# Engineering a minibinder against a DnaA C-terminal domain protein

The target is a chromosomal replication initiator DnaA C-terminal domain-containing protein from an unclassified Mesorhizobium, possibly a single domain of it.

Target sequence: MHFRPPPFDRYPGIPMARRTMARDLIERVAAWHFLTVTHLAGSSKRDRVIEARYDAISAVYLNCRIGGRTMTLAEIGRLFGGRDHSTIWAALKKRGLR

Starting 93-residue binder: QEASISETMIRIIADVLGMSEDEVVRLVAEILRDNPNLADGVDDDEEFISKTQSAILSHLADKLPSRSFRRLQREFRRFLEEYRRWERRARRR

Folding the sequences together gives this model.
Amino acid sequence: MHFRPPPFDRYPGIPMARRTMARDLIERVAAWHFLTVTHLAGSSKRDRVIEARYDAISAVYLNCRIGGRTMTLAEIGRLFGGRDHSTIWAALKKRGLR
Amino acid sequence: QEASISETMIRIIADVLGMSEDEVVRLVAEILRDNPNLADGVDDDEEFISKTQSAILSHLADKLPSRSFRRLQREFRRFLEEYRRWERRARRR
Repeated sequence: MHFRPPPFDRYPGIPMARRTMARDLIERVAAWHFLTVTHLAGSSKRDRVIEARYDAISAVYLNCRIGGRTMTLAEIGRLFGGRDHSTIWAALKKRGLR
Repeated sequence: QEASISETMIRIIADVLGMSEDEVVRLVAEILRDNPNLADGVDDDEEFISKTQSAILSHLADKLPSRSFRRLQREFRRFLEEYRRWERRARRR
């Protein structure tokens, strides 16, 4: 059996107290795909970019906290080019997280 | 179930340099900061592989022992050729 862990399982635990830690996580997910944070925050619709963007949104949703609470979808959207909460919700739904 | 192009290149770097995947991802992030246009405008996977491998080798040329650098070059070349063979078969179907 070939086992491929999700990208967010491959990133070391990041202290989740601050937004700057979320940016570090996003950069790591982007780099896993040989992409930049700018590409994930941008509007590209290429499959490789979309896959990486959804992975990064999911990683932030699962791993990042502000003051002990999870980030809101709107807070996450601001990290991804000002995307609104409904766009973030749709990405999470595609990943089975909502 | 297939390893992505990106996943394969990360594994090659990790194996050759004796690094964890996290360390390789940090290295890749550094390379991308130094070469921000690397991911721009590449529409073709073969061109993406070739351009990415060249950038990585250029970044590491003065940072690795010659033995490690030559092995990385060899493994990168092998992967690109395997991709080309796969692509030719896929187009012939």

All structures and binding outcomes here are computed predictions, with no experimental measurement behind them.

The site on the target combines a largely nonpolar stretch, A31 to L35, with charged and polar neighbours: E27, R28, H39, R46 and R48. The starting binder meets it with helices 1 to 3 and the loop after helix 2. Below, residues belong to the binder unless marked as the target's.

1. The first variant is E2D/R26Y/F48Y. E2 has no stable contact, R26 lies near the like-charged target R28, and F48 in helix 3 rests on target F34 and R48. With these mutations, the binder is predicted to rank below the starting design. Y48 keeps both partners and hydrogen-bonds to the target H33 backbone, while D2 and Y26 are unengaged. Losses elsewhere, including the salt bridge from E7 to target R4, may outweigh the new bond.

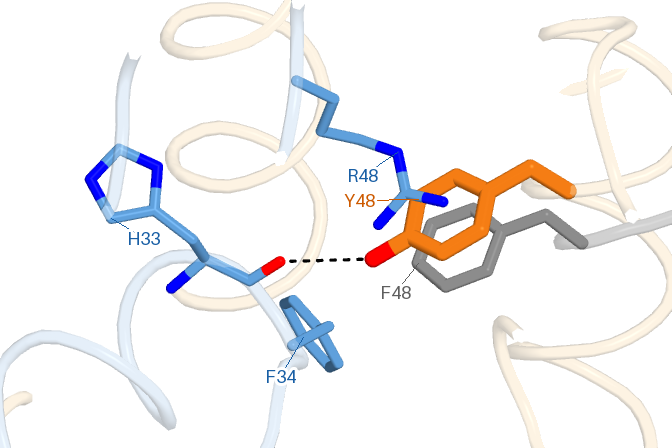
F48Y beside target H33, F34 and R48, with the old side chain gray, the new one orange and target residues blue. Dashes in these pictures mark polar contacts in a single prediction; the discussion ignores those that don't recur across predictions.

2. E2A/A3W/V25F changes two noncontacting loop residues and V25, which sits in helix 2 against target R28, A31 and W32. The set pushes predicted binding sharply downward. No reliable complex emerges. Phenylalanine may be too bulky at position 25, but its effect is not isolated.

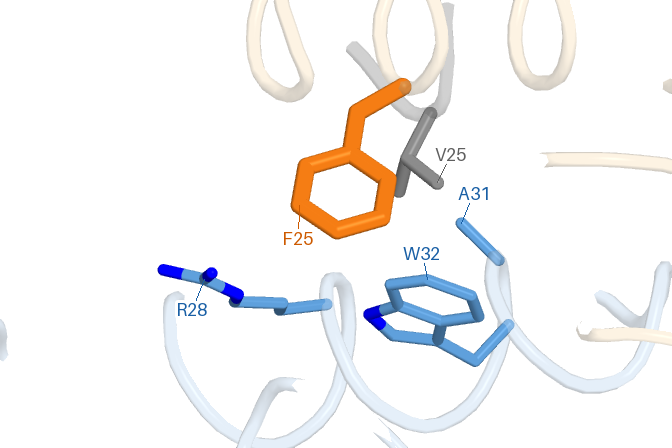
V25F with target R28, A31 and W32.

3. In S6Y/L32I/D40N, the original S6 touches target H33 and F34, L32 touches target F34 and L35, and D40 hydrogen-bonds to target H39. Swapped into the starting design, these changes severely impair modelled binding. The binder cannot be placed with confidence, so crowding by tyrosine is only one possible cause.

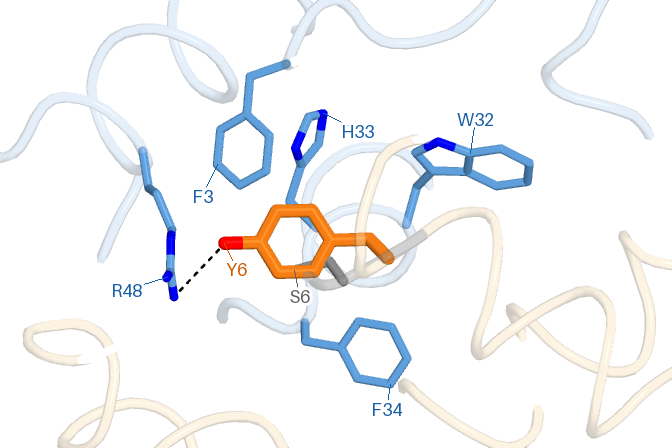
S6Y with target W32, H33 and F34.

4. S6H/R33H/F48E replaces two neighbours of target F34, along with R33, which forms a salt bridge with target E27. Under these mutations, predicted affinity goes down. H6 gains a hydrogen bond to target H33, but binder positions 33 and 48 disengage. Losing both an ion pair and aromatic packing plausibly costs more than the histidine supplies.

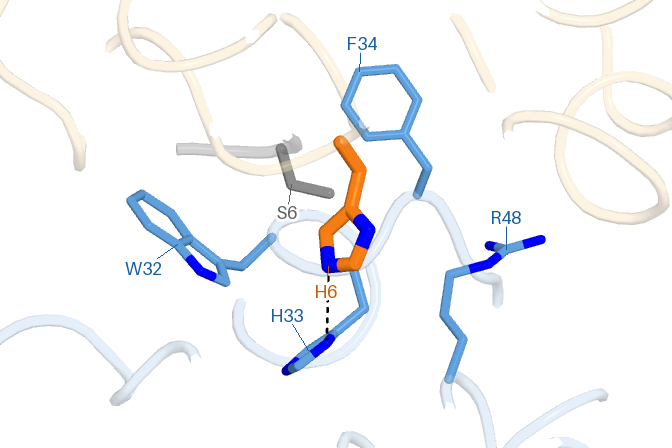
S6H with target W32, H33, F34 and R48.

5. E21L/R26D alters helix 2, where E21 lies against target W32 and R26 faces target R28. The predicted effect is stronger binding, and both mutations are carried forward. D26 forms a salt bridge with target R28, whereas L21 has no consistent contact. Turning repulsion into attraction is the probable explanation, although neither mutation is tested alone.

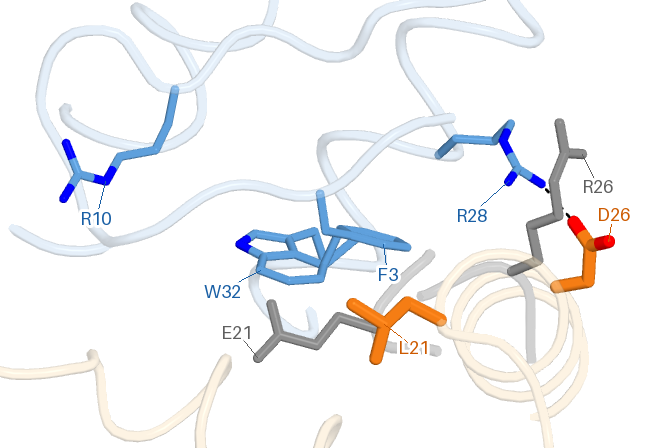
E21L/R26D with target F3, R10, R28 and W32.

6. V25A/D26E shortens the valine lying on target R28 and W32 and lengthens the acid paired with target R28. Compared with the best design so far, this variant ranks far lower for predicted binding. E26 preserves the salt bridge, but A25 only grazes target A31 and the binder shifts. Lost nonpolar packing may be responsible, as may the longer acid.

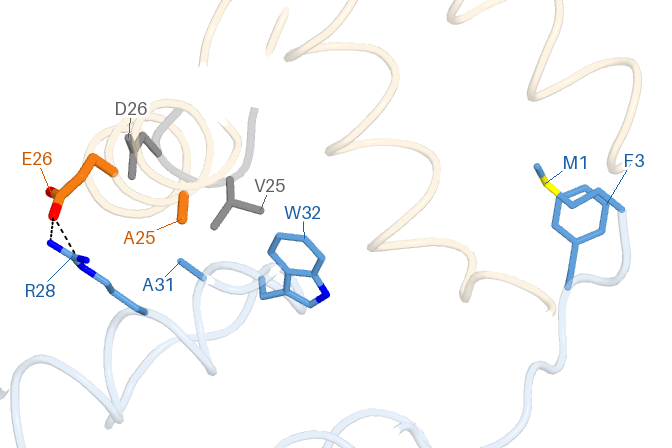
V25A/D26E with target R28, A31 and W32.

7. Next comes D22R/A39L/F48R. D22 pairs with target R28, loop residue A39 meets target L35, H39 and R46, and F48 covers target F34 and R48. With these mutations, the binder is expected to rank far below the best design so far. In a shifted pose, R22 meets target P12 and G13, L39 makes only glancing contacts, and binder R48 approaches target R46 and R48. Added positive charge probably suits these arginine-bearing patches poorly.

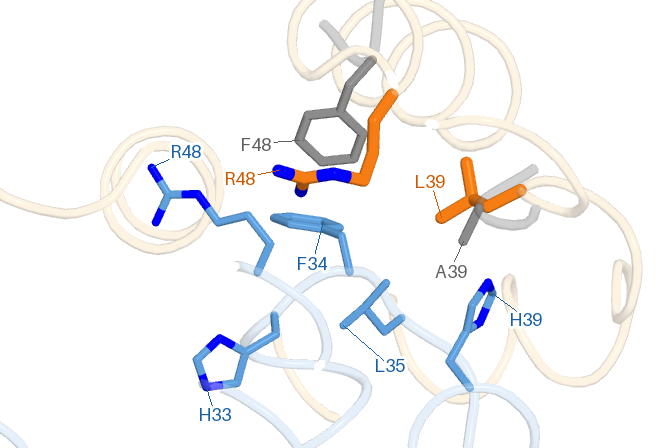
F48R and A39L with target F34, L35, H39 and R48.

8. A3R/R33K changes the noncontacting A3 and the arginine paired with target E27. Predicted binding essentially stays put, and the variant is not kept. Neither new residue engages the target steadily, and the pose moves. The salt bridge from position 33 therefore appears dispensable.

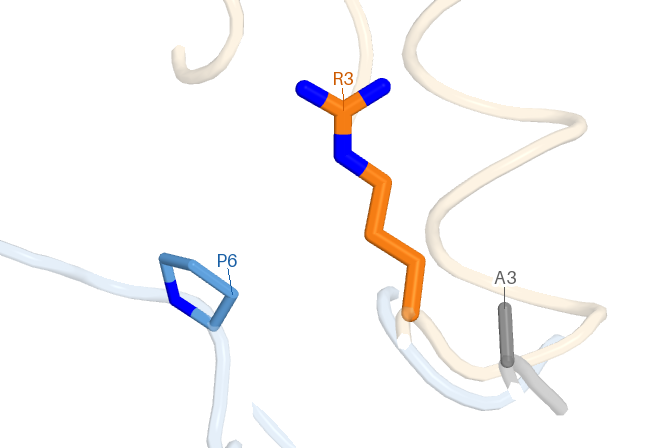
A3R with target P6.

9. S6T/D22E makes conservative changes to S6, beside target H33 and F34, and D22, paired with target R28. Introduced into the best design so far, they leave modelled binding about the same and are not retained. T6 adds a hydrogen bond to the target W32 backbone, while E22 loses the salt bridge and merely brushes target P7. The gain and loss may cancel.

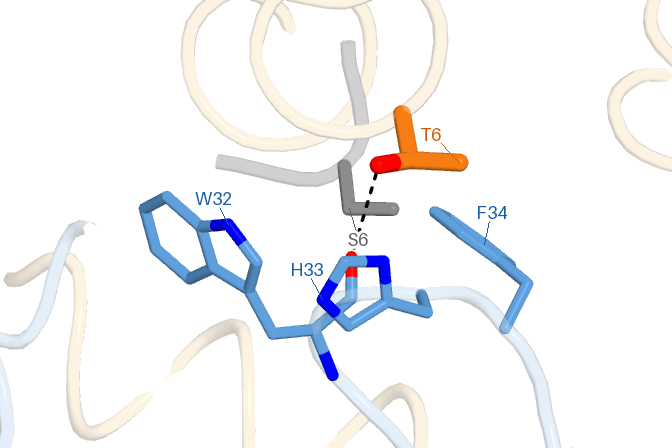
S6T with target W32, H33 and F34.

10. I10W/D26E/A39G replaces I10, which lies in helix 1 against target W32 and F34, the acid facing target R28, and the alanine beside target L35, H39 and R46. Predicted affinity falls steeply. W10 adds contacts, including a hydrogen bond to the target W32 backbone, and E26 keeps its bridge, but G39 nearly loses touch. Glycine may loosen the loop, although strain from either larger residue is also possible.

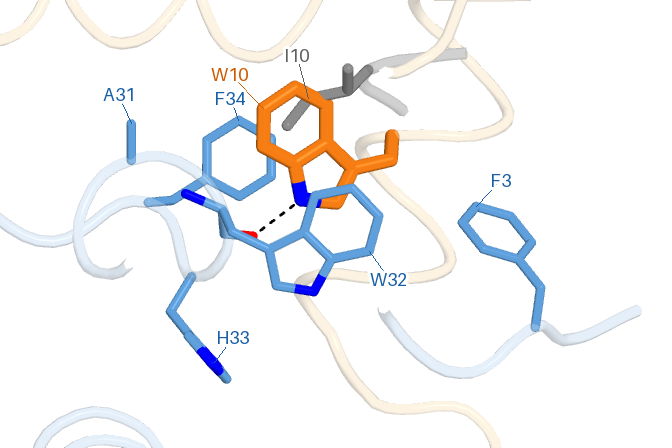
I10W with target A31, W32 and F34.

11. S6L/L32E/A39R changes S6, beside target H33 and F34, L32, on target A31, F34 and L35, and A39, which also meets target L35. The predicted effect is much weaker binding. The computation yields no trustworthy arrangement to inspect. Placing two charges against a nonpolar patch is a plausible cause, since burying them means stripping away their water.

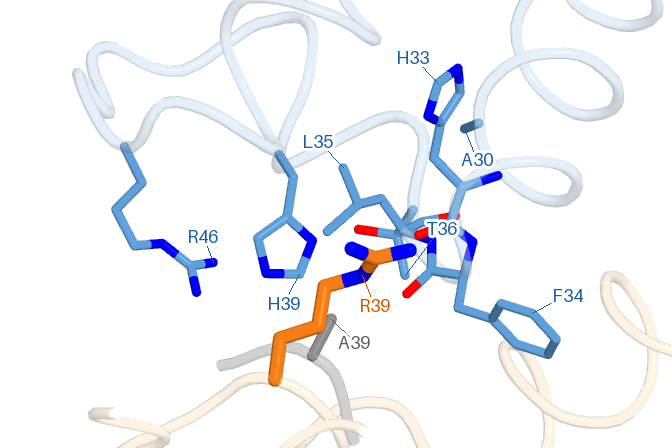
A39R, with the variant laid onto the earlier design's pose, near target L35, H39 and R46.

12. In A29I/D45P/Q53H, the original A29 touches target E27, while in helix 3, D45 pairs with target R48 and Q53 has no partner. Against the best design so far, the variant ranks higher for predicted binding, and all three mutations are kept. I29 reaches target E27 and A31, whereas P45 and H53 make no lasting contact. The binder shifts, bringing F79 onto target F3. Fuller packing may compensate for the salt bridges lost at positions 33 and 45.

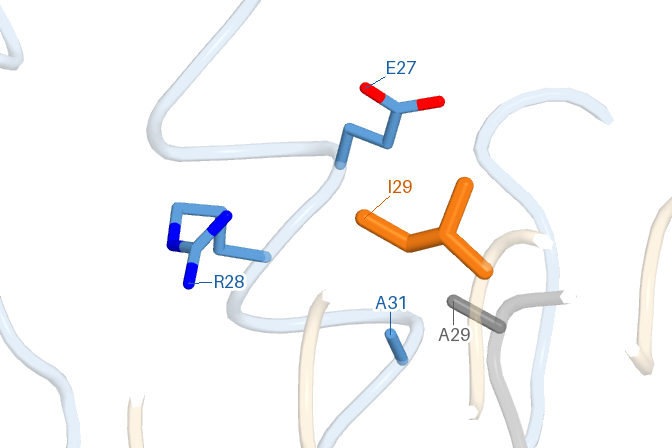
A29I with target E27, R28 and A31.

13. D40F/I56V/S66R replaces D40, now only skimming target H39 and R46, I56, which touches target F34, and the noncontacting S66 in helix 4. With these mutations, the binder is predicted to rank above the best design so far, and it becomes the new reference. F40 lies against target H39, S44 and V49, and N37 gains a hydrogen bond to target H39. Neither V56 nor R66 holds a contact, so the surface buried by the ring is the likeliest, though unproven, cause.

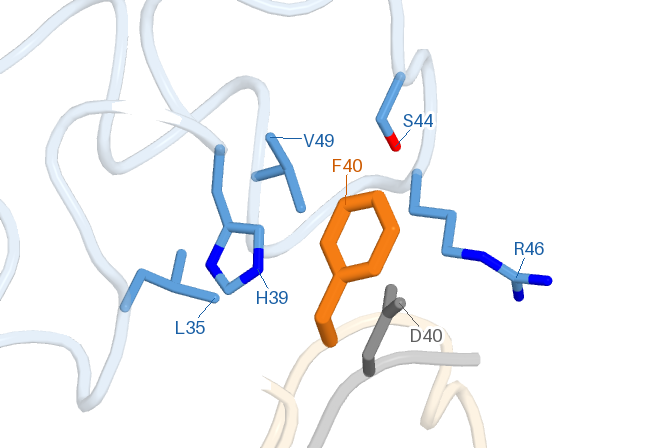
D40F with target H39, S44, R46 and V49.

14. L32A/F40M changes that phenylalanine and the leucine now spanning target A31, F34, L35 and T36. The pair pushes predicted binding downward. A32 scarcely reaches target T36, M40 only skims target H39 and R46, and N37 loses its hydrogen bond. Reduced packing at either position could account for the decline.

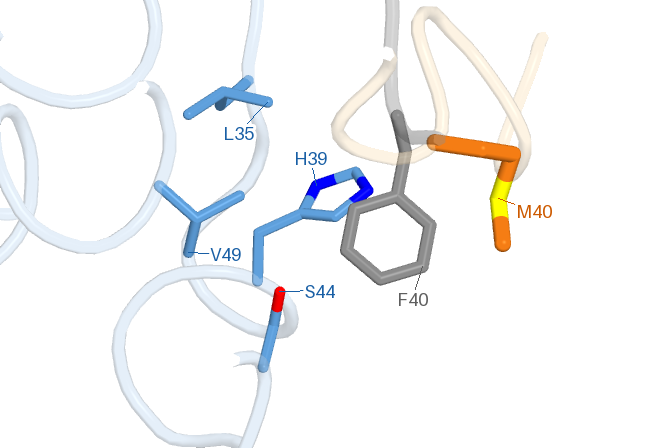
F40M with target L35, H39, S44 and V49.

15. I10Y/V42Q/T52Y alters I10, on target W32 and F34, V42, in slight contact with target R48, and T52, on target F34. Swapped into the best design so far, these changes greatly impair computed binding. No dependable pose is found. Two tyrosines may overcrowd target F34, but there are no contacts to confirm this.

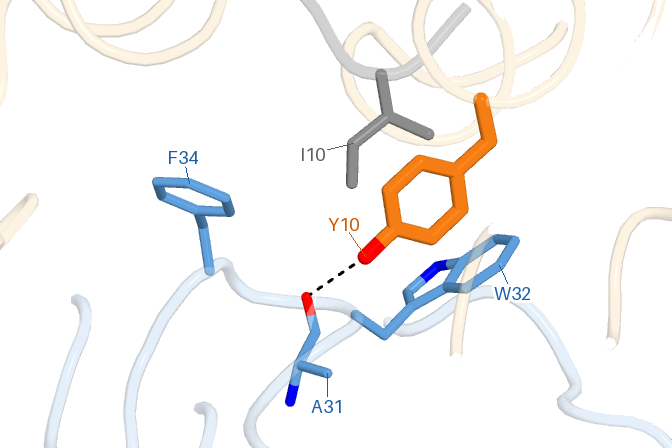
I10Y with target A31, W32 and F34.

16. S6N/I29L changes S6, which now touches target F34 and hydrogen-bonds to the target W32 backbone, and I29, on target E27 and A31. Predicted affinity holds steady, and the variant is not adopted. N6 retains the hydrogen bond and L29 keeps both partners, suggesting that these positions accept chemically similar side chains.

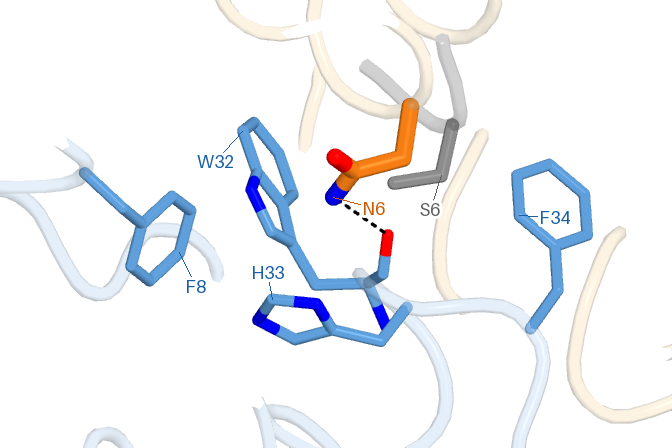
S6N with target F8, W32, H33 and F34.

The best design overall is variant 13, which carries E21L/R26D/A29I/D40F/D45P/Q53H/I56V/S66R and is predicted to bind far better than the start, with a confidently modelled interface.

Final sequence: QEASISETMIRIIADVLGMSLDEVVDLVIEILRDNPNLAFGVDDPEEFISKTHSAVLSHLADKLPRRSFRRLQREFRRFLEEYRRWERRARRR

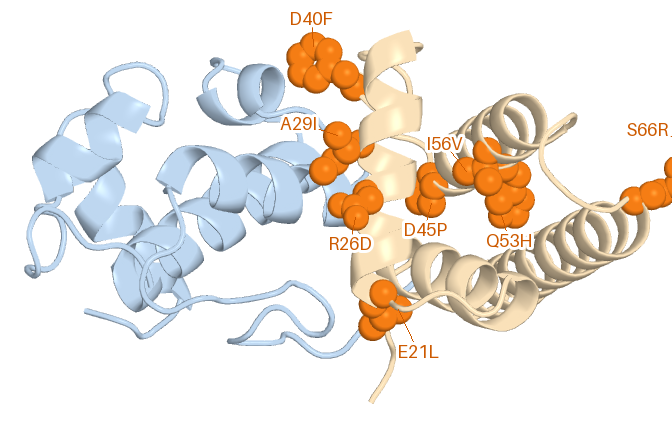
The final complex, with the target pale blue, the binder pale orange and side chains that differ from the start as orange spheres.

Against this target, the predictions favor a closely fitted, mostly nonpolar center. Binder M9, I10, V28, L32, F48 and T52 surround target F34, while I10, L21 and V25 cover target W32. Position 29 accommodates isoleucine or leucine, and position 6 a small polar residue able to bond to the target W32 backbone. Around this center, the favored design sets aspartates 22 and 26 against target R28 and D43 against target R46. It keeps alanine at 39, places an aromatic ring at 40 against target H39, S44 and V49, and rests the aromatics of helix 4 on target F3.

The predictions disfavor variants with positive charge facing the target's arginines, charged residues at 32 or 48, large aromatics at 6, 10, 25 or 52, or trimmed side chains at 25, 32 or 39. Because every variant combines mutations, each of these preferences remains an inference.